# Antibody Fv designs against UPF0235 protein CMA63_03650

Target, the archaeal UPF0235 protein CMA63_03650 (possibly one domain of it): MTCRIAPICRLINGQVVWLNVALASCIQSTLDGAVLIDVEVLPGSKRQGIIGFNQWRGKLTVAVRAEARNGMANQAVVHVMATSLSLSTSKMHVVSGAKSRIKKVRIEGVHSDHLIEKITTLVEG

Starting Fv, numbered sequentially along each chain: VH: QVQLQQSGAELVRPGTSVKVSCKASGYTFTAYSIEWIKQRPGQGLEWIGVIYPKLGETNYNEKFRVKATLTADKSSSTAYMQLSSLTSDDSAVYFCARGLGDYWGQGTLVTVSA VL: DIVMTQAAPSVPVTPGESVSISCRSSKSLLESNGGNQLFWFLQRPGQSPQVLIYRGSNRFSGVPDRFSGSGSGTAFTLRISRVEAEDVGVYYCMQDLQSPPTFGSGTRLEIK

Predicted complex (target, then binder):
């Protein structure tokens, strides 16, 4: 297996690191060309950002400053993700889990492989 | 290969504090969470909390929010758990785990004895 | 917190036979995508827990196919066929639908 096949295949401290499986388990492509990503929200955080992923849970972890109970967490998640990934907020929507720490986010106008590369670079950087 | 190597067993007195370390190797430390689990002798498992080393953010089981403090040192790829105001109820084996599943430390026995 | 109940504290088994271990949750673990946030762990004597089954029925890499998870919602079963001596230990179910993740009390598998 070569790093040319997977943009998230990295040599880190002399090891090949495979992140595709963890991110692939939280990312789905839709038939109409969008991407769905499963997100676990860490609300009420002093700092915000995309802070990691968990292959067992199949979720990307996003820290936000907003508290979970007032619906403002949904807008905060979209803002943090769009800002972190340099994507437009108008192309991102919470489509499931509006009142839950586990949310599904729909992202239009991005291919899943490119999204995987962006997230991997951000989390490892 | 991925490893989580925990510090050795501790025998401590009530009312003191203890700090358990969990040194990670073989992967990008800042890309994964470290979660801490308590197991009292002959009993089940309790989740203490999680730390995300990239930003140092934490989430605690409310039961442990005052008892435990989770930190991480990115330069040494080491996560820490400090337990304060120790009582006999804190005597347990404590595990660190990457992402609560795929790799676990070997456990650290903490014994609180008068 | 979601309460996880494993009614049987122990189950004796003869090597080569099959056994089922039950787990119930106080709340449905089924997500809107059809997946269950239910996990099974084995802790062998003197060892750290190891994951066997994730998200209801998916075997972790390297877990023999004689381990299978089933069930949905609030009731789940771990089936172990052709039990081997190395299967001795305590089996825990865990939910991760709600923080904090919570574990069942464990079911000890004992060889007769």
């Amino acid at each position: 297996m070569t790093c040319r096949i997977a943009p998230i295949c990295r040599l880190i401290n002399g090891q090949v690191v495979w992140l595709n499986v963890a991110l692939a388990s939280c990312i789905q492509s839709t038939l109409d060309g969008a991407v769905l990503i499963d997100v676990e929200v860490l609300p009420g955080s002093k700092r915000q950002g995309i802070i990691g992923f968990n292959q067992w849970r199949g979720k990307l972890t996003v820290a936000v400053r907003a508290e979970a109970r007032n619906g403002m967490a949904n807008q905060a998640v979209v803002h943090v993700m769009a800002t972190s990934l340099s994507l437009s907020t108008s192309k991102m929507h919470v489509v499931s889990g509006a009142k839950s720490r586990i949310k599904k986010v729909r992202i239009e106008g991005v291919h899943s492989d490119h999204l995987i590369e962006k997230i991997t670079t951000l989390v490892e950087g | 290969q991925v490893q989580l190597q925990q510090s050795g067993a501790e025998l401590v007195r009530p009312g003191t504090s203890v700090k358990v370390s969990c040194k990670a190797s073989g992967y990008t430390f800042t890309a994964y969470s470290i979660e801490w689990i308590k197991q009292r002798p002959g009993q089940g498992l309790e989740w203490i909390g999680v730390i995300y080393p990239k930003l140092g953010e934490t989430n605690y089981n409310e039961k442990f929010r005052v008892k435990a403090t989770l930190t991480a040192d990115k330069s040494s790829s080491t996560a820490y758990m400090q337990l304060s105001s120790l009582t006999s109820d804190d005597s347990a084996v404590y595990f660190c785990a990457r992402g609560l599943g795929d790799y676990w430390g070997q456990g650290t026995l903490v014994t609180v004895s008068a | 917190d979601i309460v996880m109940t494993q009614a049987a504290p122990s189950v004796p088994v003869t090597p080569g036979e099959s056994v089922s271990i039950s787990c119930r949750s106080s709340k449905s673990l089924l997500e809107s995508n059809g997946g269950n946030q239910l996990f099974w762990f084995l802790q062998r004597p003197g060892q750290s827990p190891q994951v066997l089954i994730y998200r209801g029925s998916n075997r972790f890499s390297g877990v023999p196919d004689r381990f299978s998870g089933s069930g949905s919602g609030t009731a789940f079963t771990l089936r172990i066929s052709r039990v081997e001596a190395e299967d001795v230990g305590v089996y825990y179910c865990m939910q991760d639908l709600q923080s904090p993740p919570t574990f069942g009390s464990g079911t000890r598998l004992e060889i007769k």

All structures and binding effects here are computed rather than measured, and may be mistaken.

## 1. Heavy A31V

Predicted affinity increases, and this design becomes the running best. In CDR-H1, A31 only grazes target G52, F53, V123 and E124. Valine packs against the last three and forms a backbone-to-backbone hydrogen bond with F53. Its extra methyl groups probably fill space between the target's strand and helix.

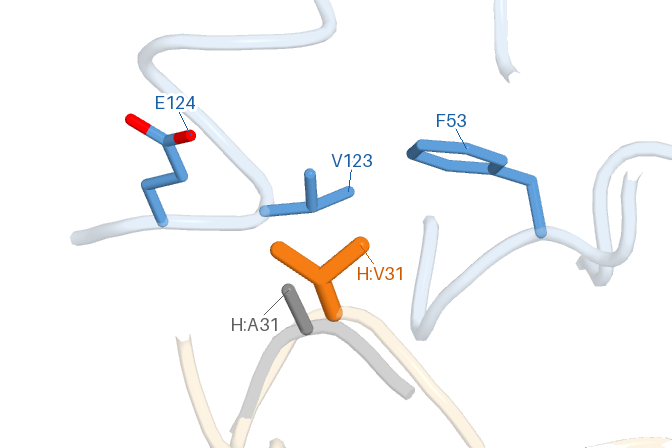
Heavy A31V beside target F53, V123 and E124, with the old side chain gray, the new one orange and the target blue. Throughout, dashed lines are the polar contacts of just the one model drawn; the text goes by what most predictions agree on, which may be fewer bonds.

## 2. Heavy Y32V and K54F

Predicted affinity decreases sharply. Y32 in CDR-H1 lightly touches target A22 and F53, while K54 in CDR-H2 packs on I51 and V123 and hydrogen-bonds to the L122 and G125 backbone. Phenylalanine cannot make those bonds, but the design has no reliable pose, and either mutation could be responsible.

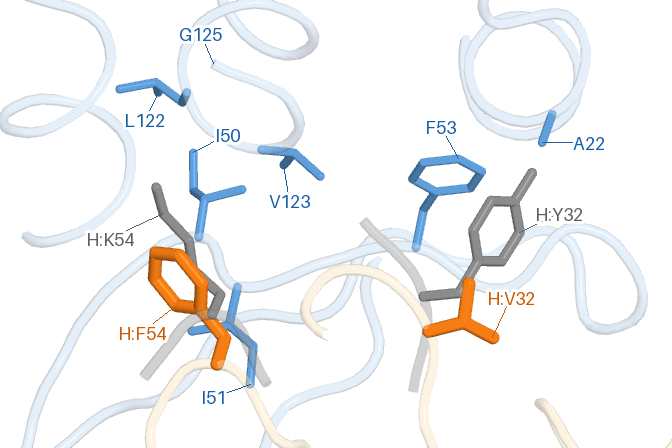
Heavy K54F and Y32V near target A22, I51, F53 and V123.

## 3. Heavy Y32K and N59Y

This pair brings a large decrease in predicted affinity. Lysine puts a charge where Y32 meets nonpolar target A22 and F53, and tyrosine adds bulk where N59 in CDR-H2 rests on target L42. Either might disturb the fit, though the binding geometry is too uncertain to tell.

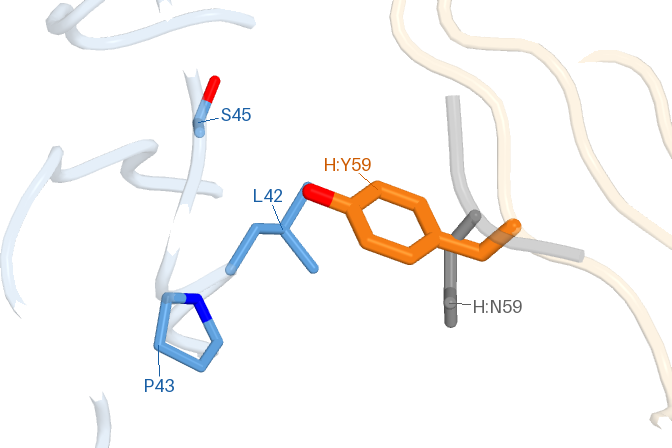
Heavy N59Y near target L42, P43 and S45.

## 4. Heavy V31T and light D96E

Again, predicted affinity decreases steeply. Threonine keeps valine's shape but brings a hydroxyl to the largely nonpolar patch at target F53 and V123. Glutamate lengthens a CDR-L3 residue that salt-bridges target R57 and hydrogen-bonds to R101 through its backbone. No dependable pose emerges, and the two effects cannot be separated.

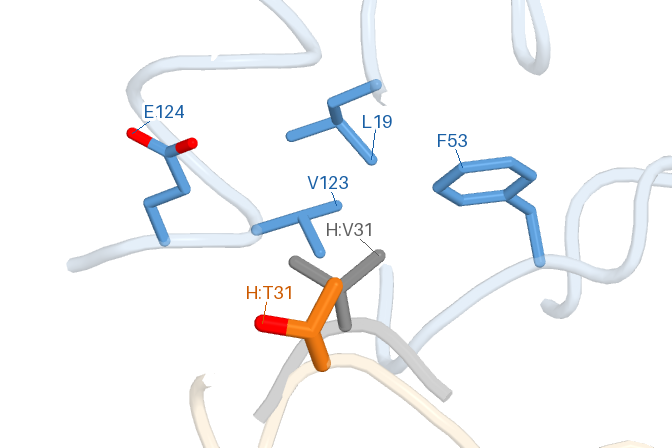
Heavy V31T among target L19, F53, V123 and E124.

## 5. Heavy T28Y and K54E

Predicted affinity decreases greatly. T28 in CDR-H1 packs on target E124, where tyrosine needs much more room. Glutamate reverses the charge at heavy 54, beside target backbone oxygens and hydrophobic I51 and V123. Both are plausible costs, but the Fv cannot be placed with confidence.

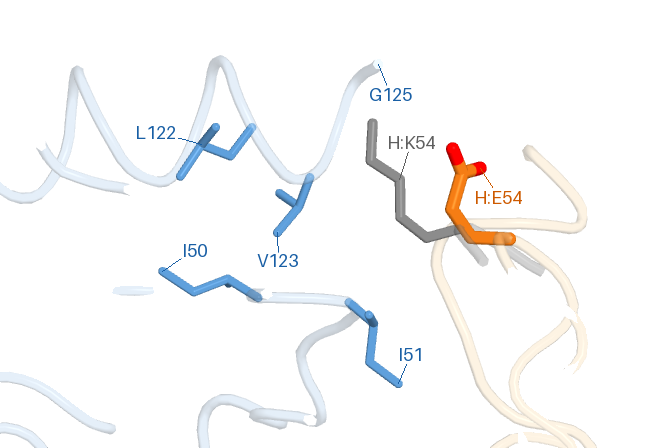
Heavy K54E near target I51, L122, V123 and G125.

## 6. Heavy Y52M and light F39Y

The result is a marked decrease in predicted affinity. Methionine removes a CDR-H2 ring that lies against target L42, I51 and T61. Tyrosine adds a hydroxyl in CDR-L1, where F39 brushes target W56 and R57. Lost packing or crowding could explain it, although no trustworthy pose shows which.

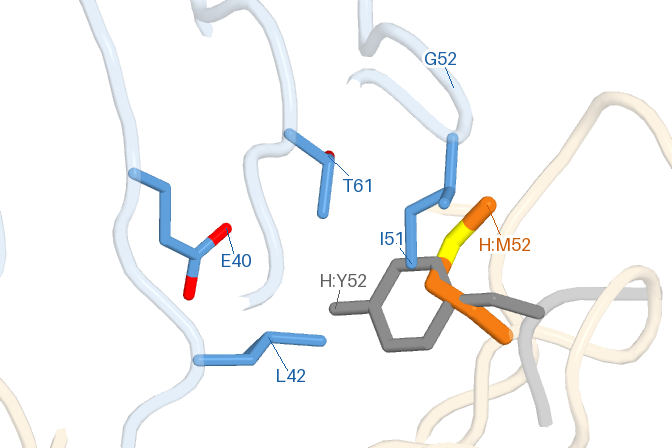
Heavy Y52M beside target L42, I51 and T61.

## 7. Heavy T28N

Predicted affinity is essentially unchanged, so A31V alone remains the running best. Threonine packs on target E124, whereas asparagine only skims R10 and E124. Heavy V31 also loses its backbone bond to target F53. Neither contact appears essential.

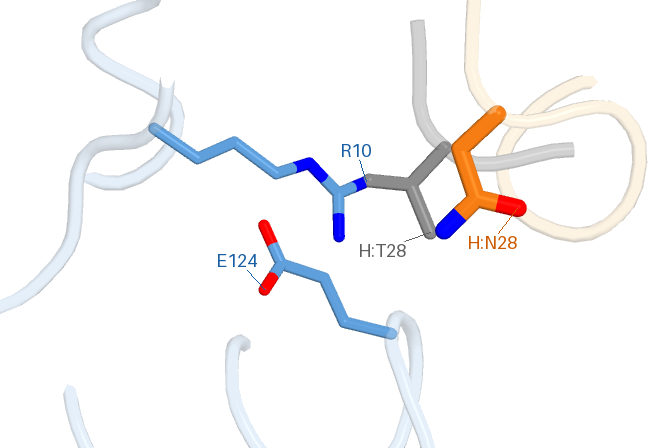
Heavy T28N near target R10 and E124.

## 8. Light F39S

On its own, this mutation greatly decreases predicted affinity and leaves the pose uncertain. The slight contact of F39 with target W56 and R57 does not explain so large a loss. Its ring may support the surrounding antibody loops in a way serine cannot.

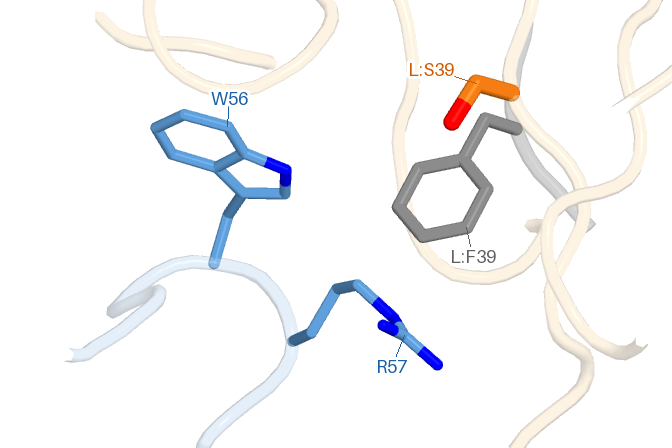
Light F39S beside target W56 and R57.

## 9. Heavy L100S

Predicted affinity decreases substantially, with no well-defined complex. L100 in CDR-H3 packs on target R57. Small, polar serine offers little surface to the arginine's long side chain, and may also leave this short antibody loop poorly supported.

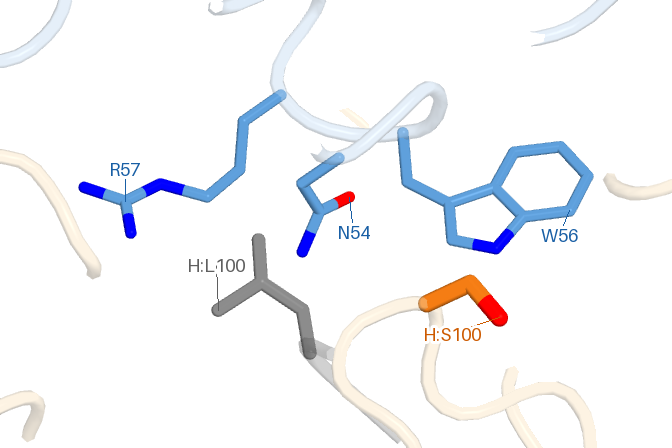
Heavy L100S, laid onto the earlier design's pose, near target N54, W56 and R57.

## 10. Heavy K54L and light N33T

Predicted affinity increases, and both mutations join A31V in the running best. Leucine gives up lysine's bonds to the target L122 and G125 backbone but keeps the packing on I51 and V123, plausibly avoiding the cost of burying a charge. In CDR-L1, N33 grazes target D38 and K59, whereas threonine packs on K103 and K104. Either mutation could supply the gain.

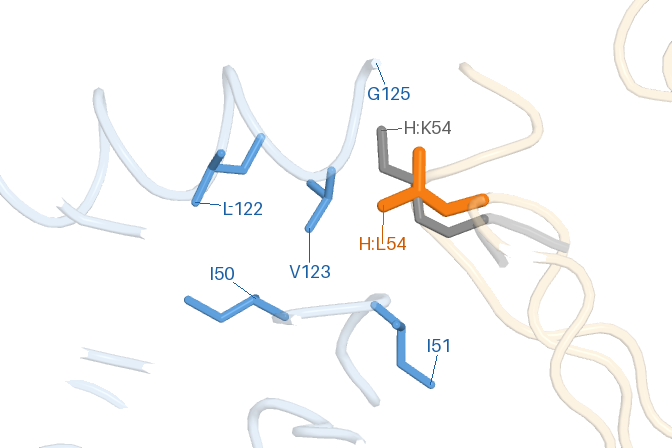
Heavy K54L beside target I51, L122, V123 and G125.

## 11. Light Q37E

Predicted affinity holds level, and the mutation is not kept. Q37 in CDR-L1 has only glancing contact with target R57, K59 and I102. Glutamate salt-bridges K59 and packs on I102, but light E31 loses its own bridge to K59, which now sits near positively charged light R55. Light T33 also loses its packing on target K103, and light R55 its bond to the Q55 backbone. The gains and losses seem to cancel.

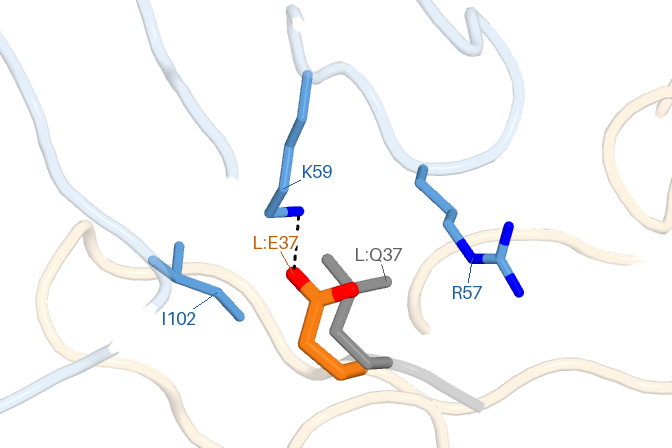
Light Q37E near target R57, K59 and I102.

## 12. Light S32G and D96G

Together these cause a large decrease in predicted affinity. S32 in CDR-L1 hydrogen-bonds with target S96 and I102, while glycine makes no lasting contact and may loosen the loop. Light G96 merely brushes target R57, giving up the salt bridges to R57 and R101 and the backbone bond to R101.

Heavy G99 and L100 gain backbone bonds to target W56, but packing is lost between heavy Y52 and L42, heavy L100 and R57, and light T33 and K103. The interface appears to shift as a whole.

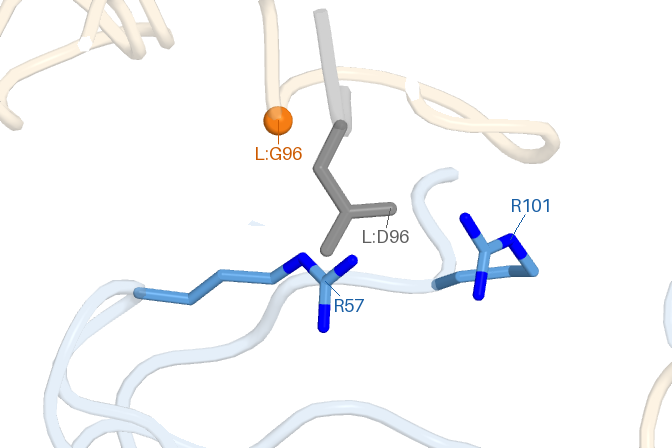
Light D96G beside target R57 and R101.

## 13. Light L30V and E31D

There is no appreciable change in predicted affinity, and the running best stands. Neither residue at light 30 in CDR-L1 steadily contacts the target. Aspartate at light 31 preserves glutamate's salt bridge to target K59 and its packing on I102. Light T33 slips off target K103 at little apparent cost.

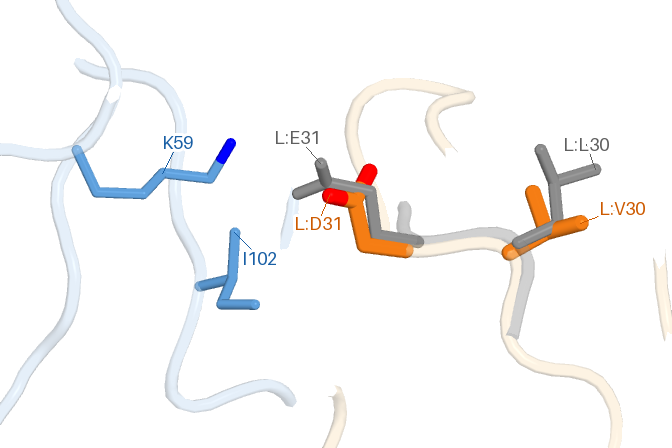
Light E31D and L30V near target K59 and I102.

## 14. Heavy L54Y and L55R

Predicted affinity decreases sharply, and no convincing pose is found. Both CDR-H2 leucines pack on target I51, with L54 also meeting V123 and L55 packing and backbone-bonding to R47. Tyrosine may be too bulky here, as phenylalanine may have been, and arginine would put like charge beside R47. Neither is tested alone.

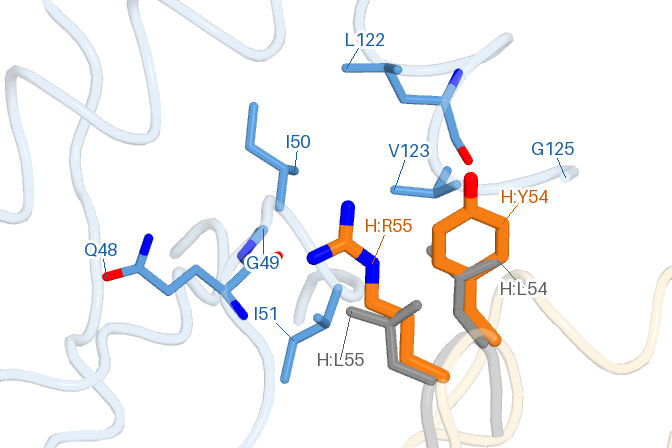
Heavy L54Y and L55R, laid onto the earlier design's pose, near target Q48, I51 and V123.

## 15. Light F60A and D96G

Predicted affinity increases, and both mutations enter the running best. Alanine in CDR-L2 still packs on target W56, now joined by light framework V51, so the smaller side chain may let the tryptophan settle closer. Heavy E57 gains a hydrogen bond to the target K46 backbone.

Light G96 again gives up the bonds to target R57 and R101, and heavy L100 no longer packs on R57. Those contacts are evidently dispensable here. Since design 12 also carries D96G, the opposite outcomes point to S32G hurting, F60A helping, or both.

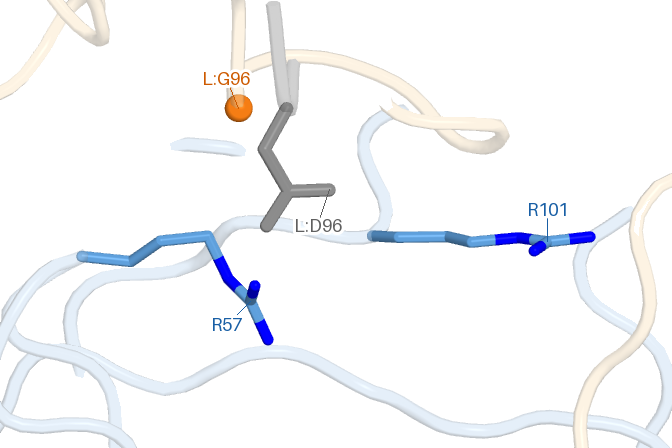
Light D96G near target R57 and R101.

## 16. Light E31D

Predicted affinity stays about the same, and the mutation is not carried forward. Aspartate keeps the salt bridge to target K59 and adds packing on I102, while light T33 picks up contact with D38 and a hydrogen bond to K59. As in design 13, either acid appears to serve.

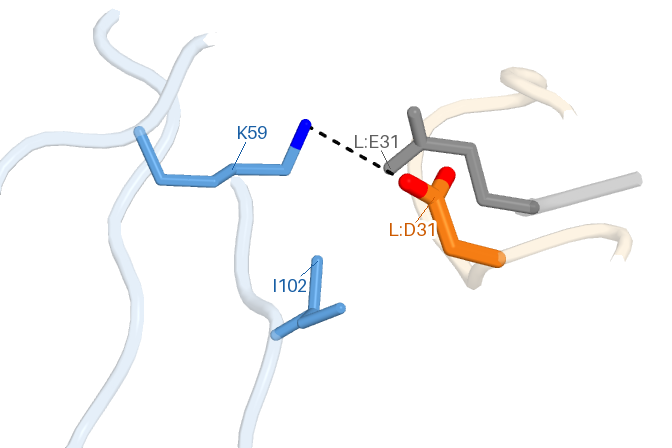
Light E31D beside target K59 and I102.

## The resulting design

Design 15 is the best overall, carrying heavy A31V and K54L with light N33T, F60A and D96G. Its predicted affinity is far above that of the starting Fv, though confidence in the modelled interface is only moderate.

Final sequence: VH: QVQLQQSGAELVRPGTSVKVSCKASGYTFTVYSIEWIKQRPGQGLEWIGVIYPLLGETNYNEKFRVKATLTADKSSSTAYMQLSSLTSDDSAVYFCARGLGDYWGQGTLVTVSA VL: DIVMTQAAPSVPVTPGESVSISCRSSKSLLESTGGNQLFWFLQRPGQSPQVLIYRGSNRASGVPDRFSGSGSGTAFTLRISRVEAEDVGVYYCMQGLQSPPTFGSGTRLEIK

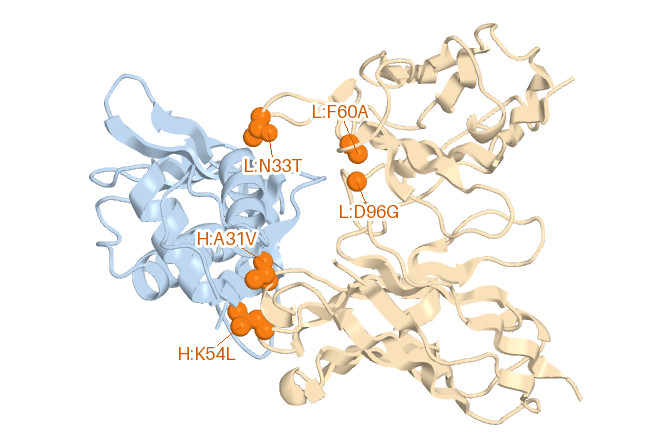
The final complex, with the target pale blue, the Fv pale orange and side chains that differ from the start as orange spheres.

## What this target wants

The predictions favor compact hydrophobic side chains against target I51, F53 and V123. Valine at heavy 31 is the only gain shown in isolation. Leucines at heavy 54 and 55 and tyrosines at heavy 32 and 52 complete this surface, which extends to target L42.

The target's W56–R57 loop is the other anchor. In the model, W56 sits among light F39, V51, Y54, R55 and a small residue at light 60. Target R57 pairs with acidic heavy E35, and target K59 with either acid at light 31. An additional acid at light 37 only replaces that bridge, and the acid at light 96 can go when paired with F60A.

The clearest mutations to avoid are serine at light 39 or heavy 100, each of which greatly decreases predicted affinity alone. Evidence from pairs, and therefore less certain, also counts against aromatics or glutamate at heavy 54, arginine at heavy 55, glycine at light 32, and replacing heavy Y32 or Y52.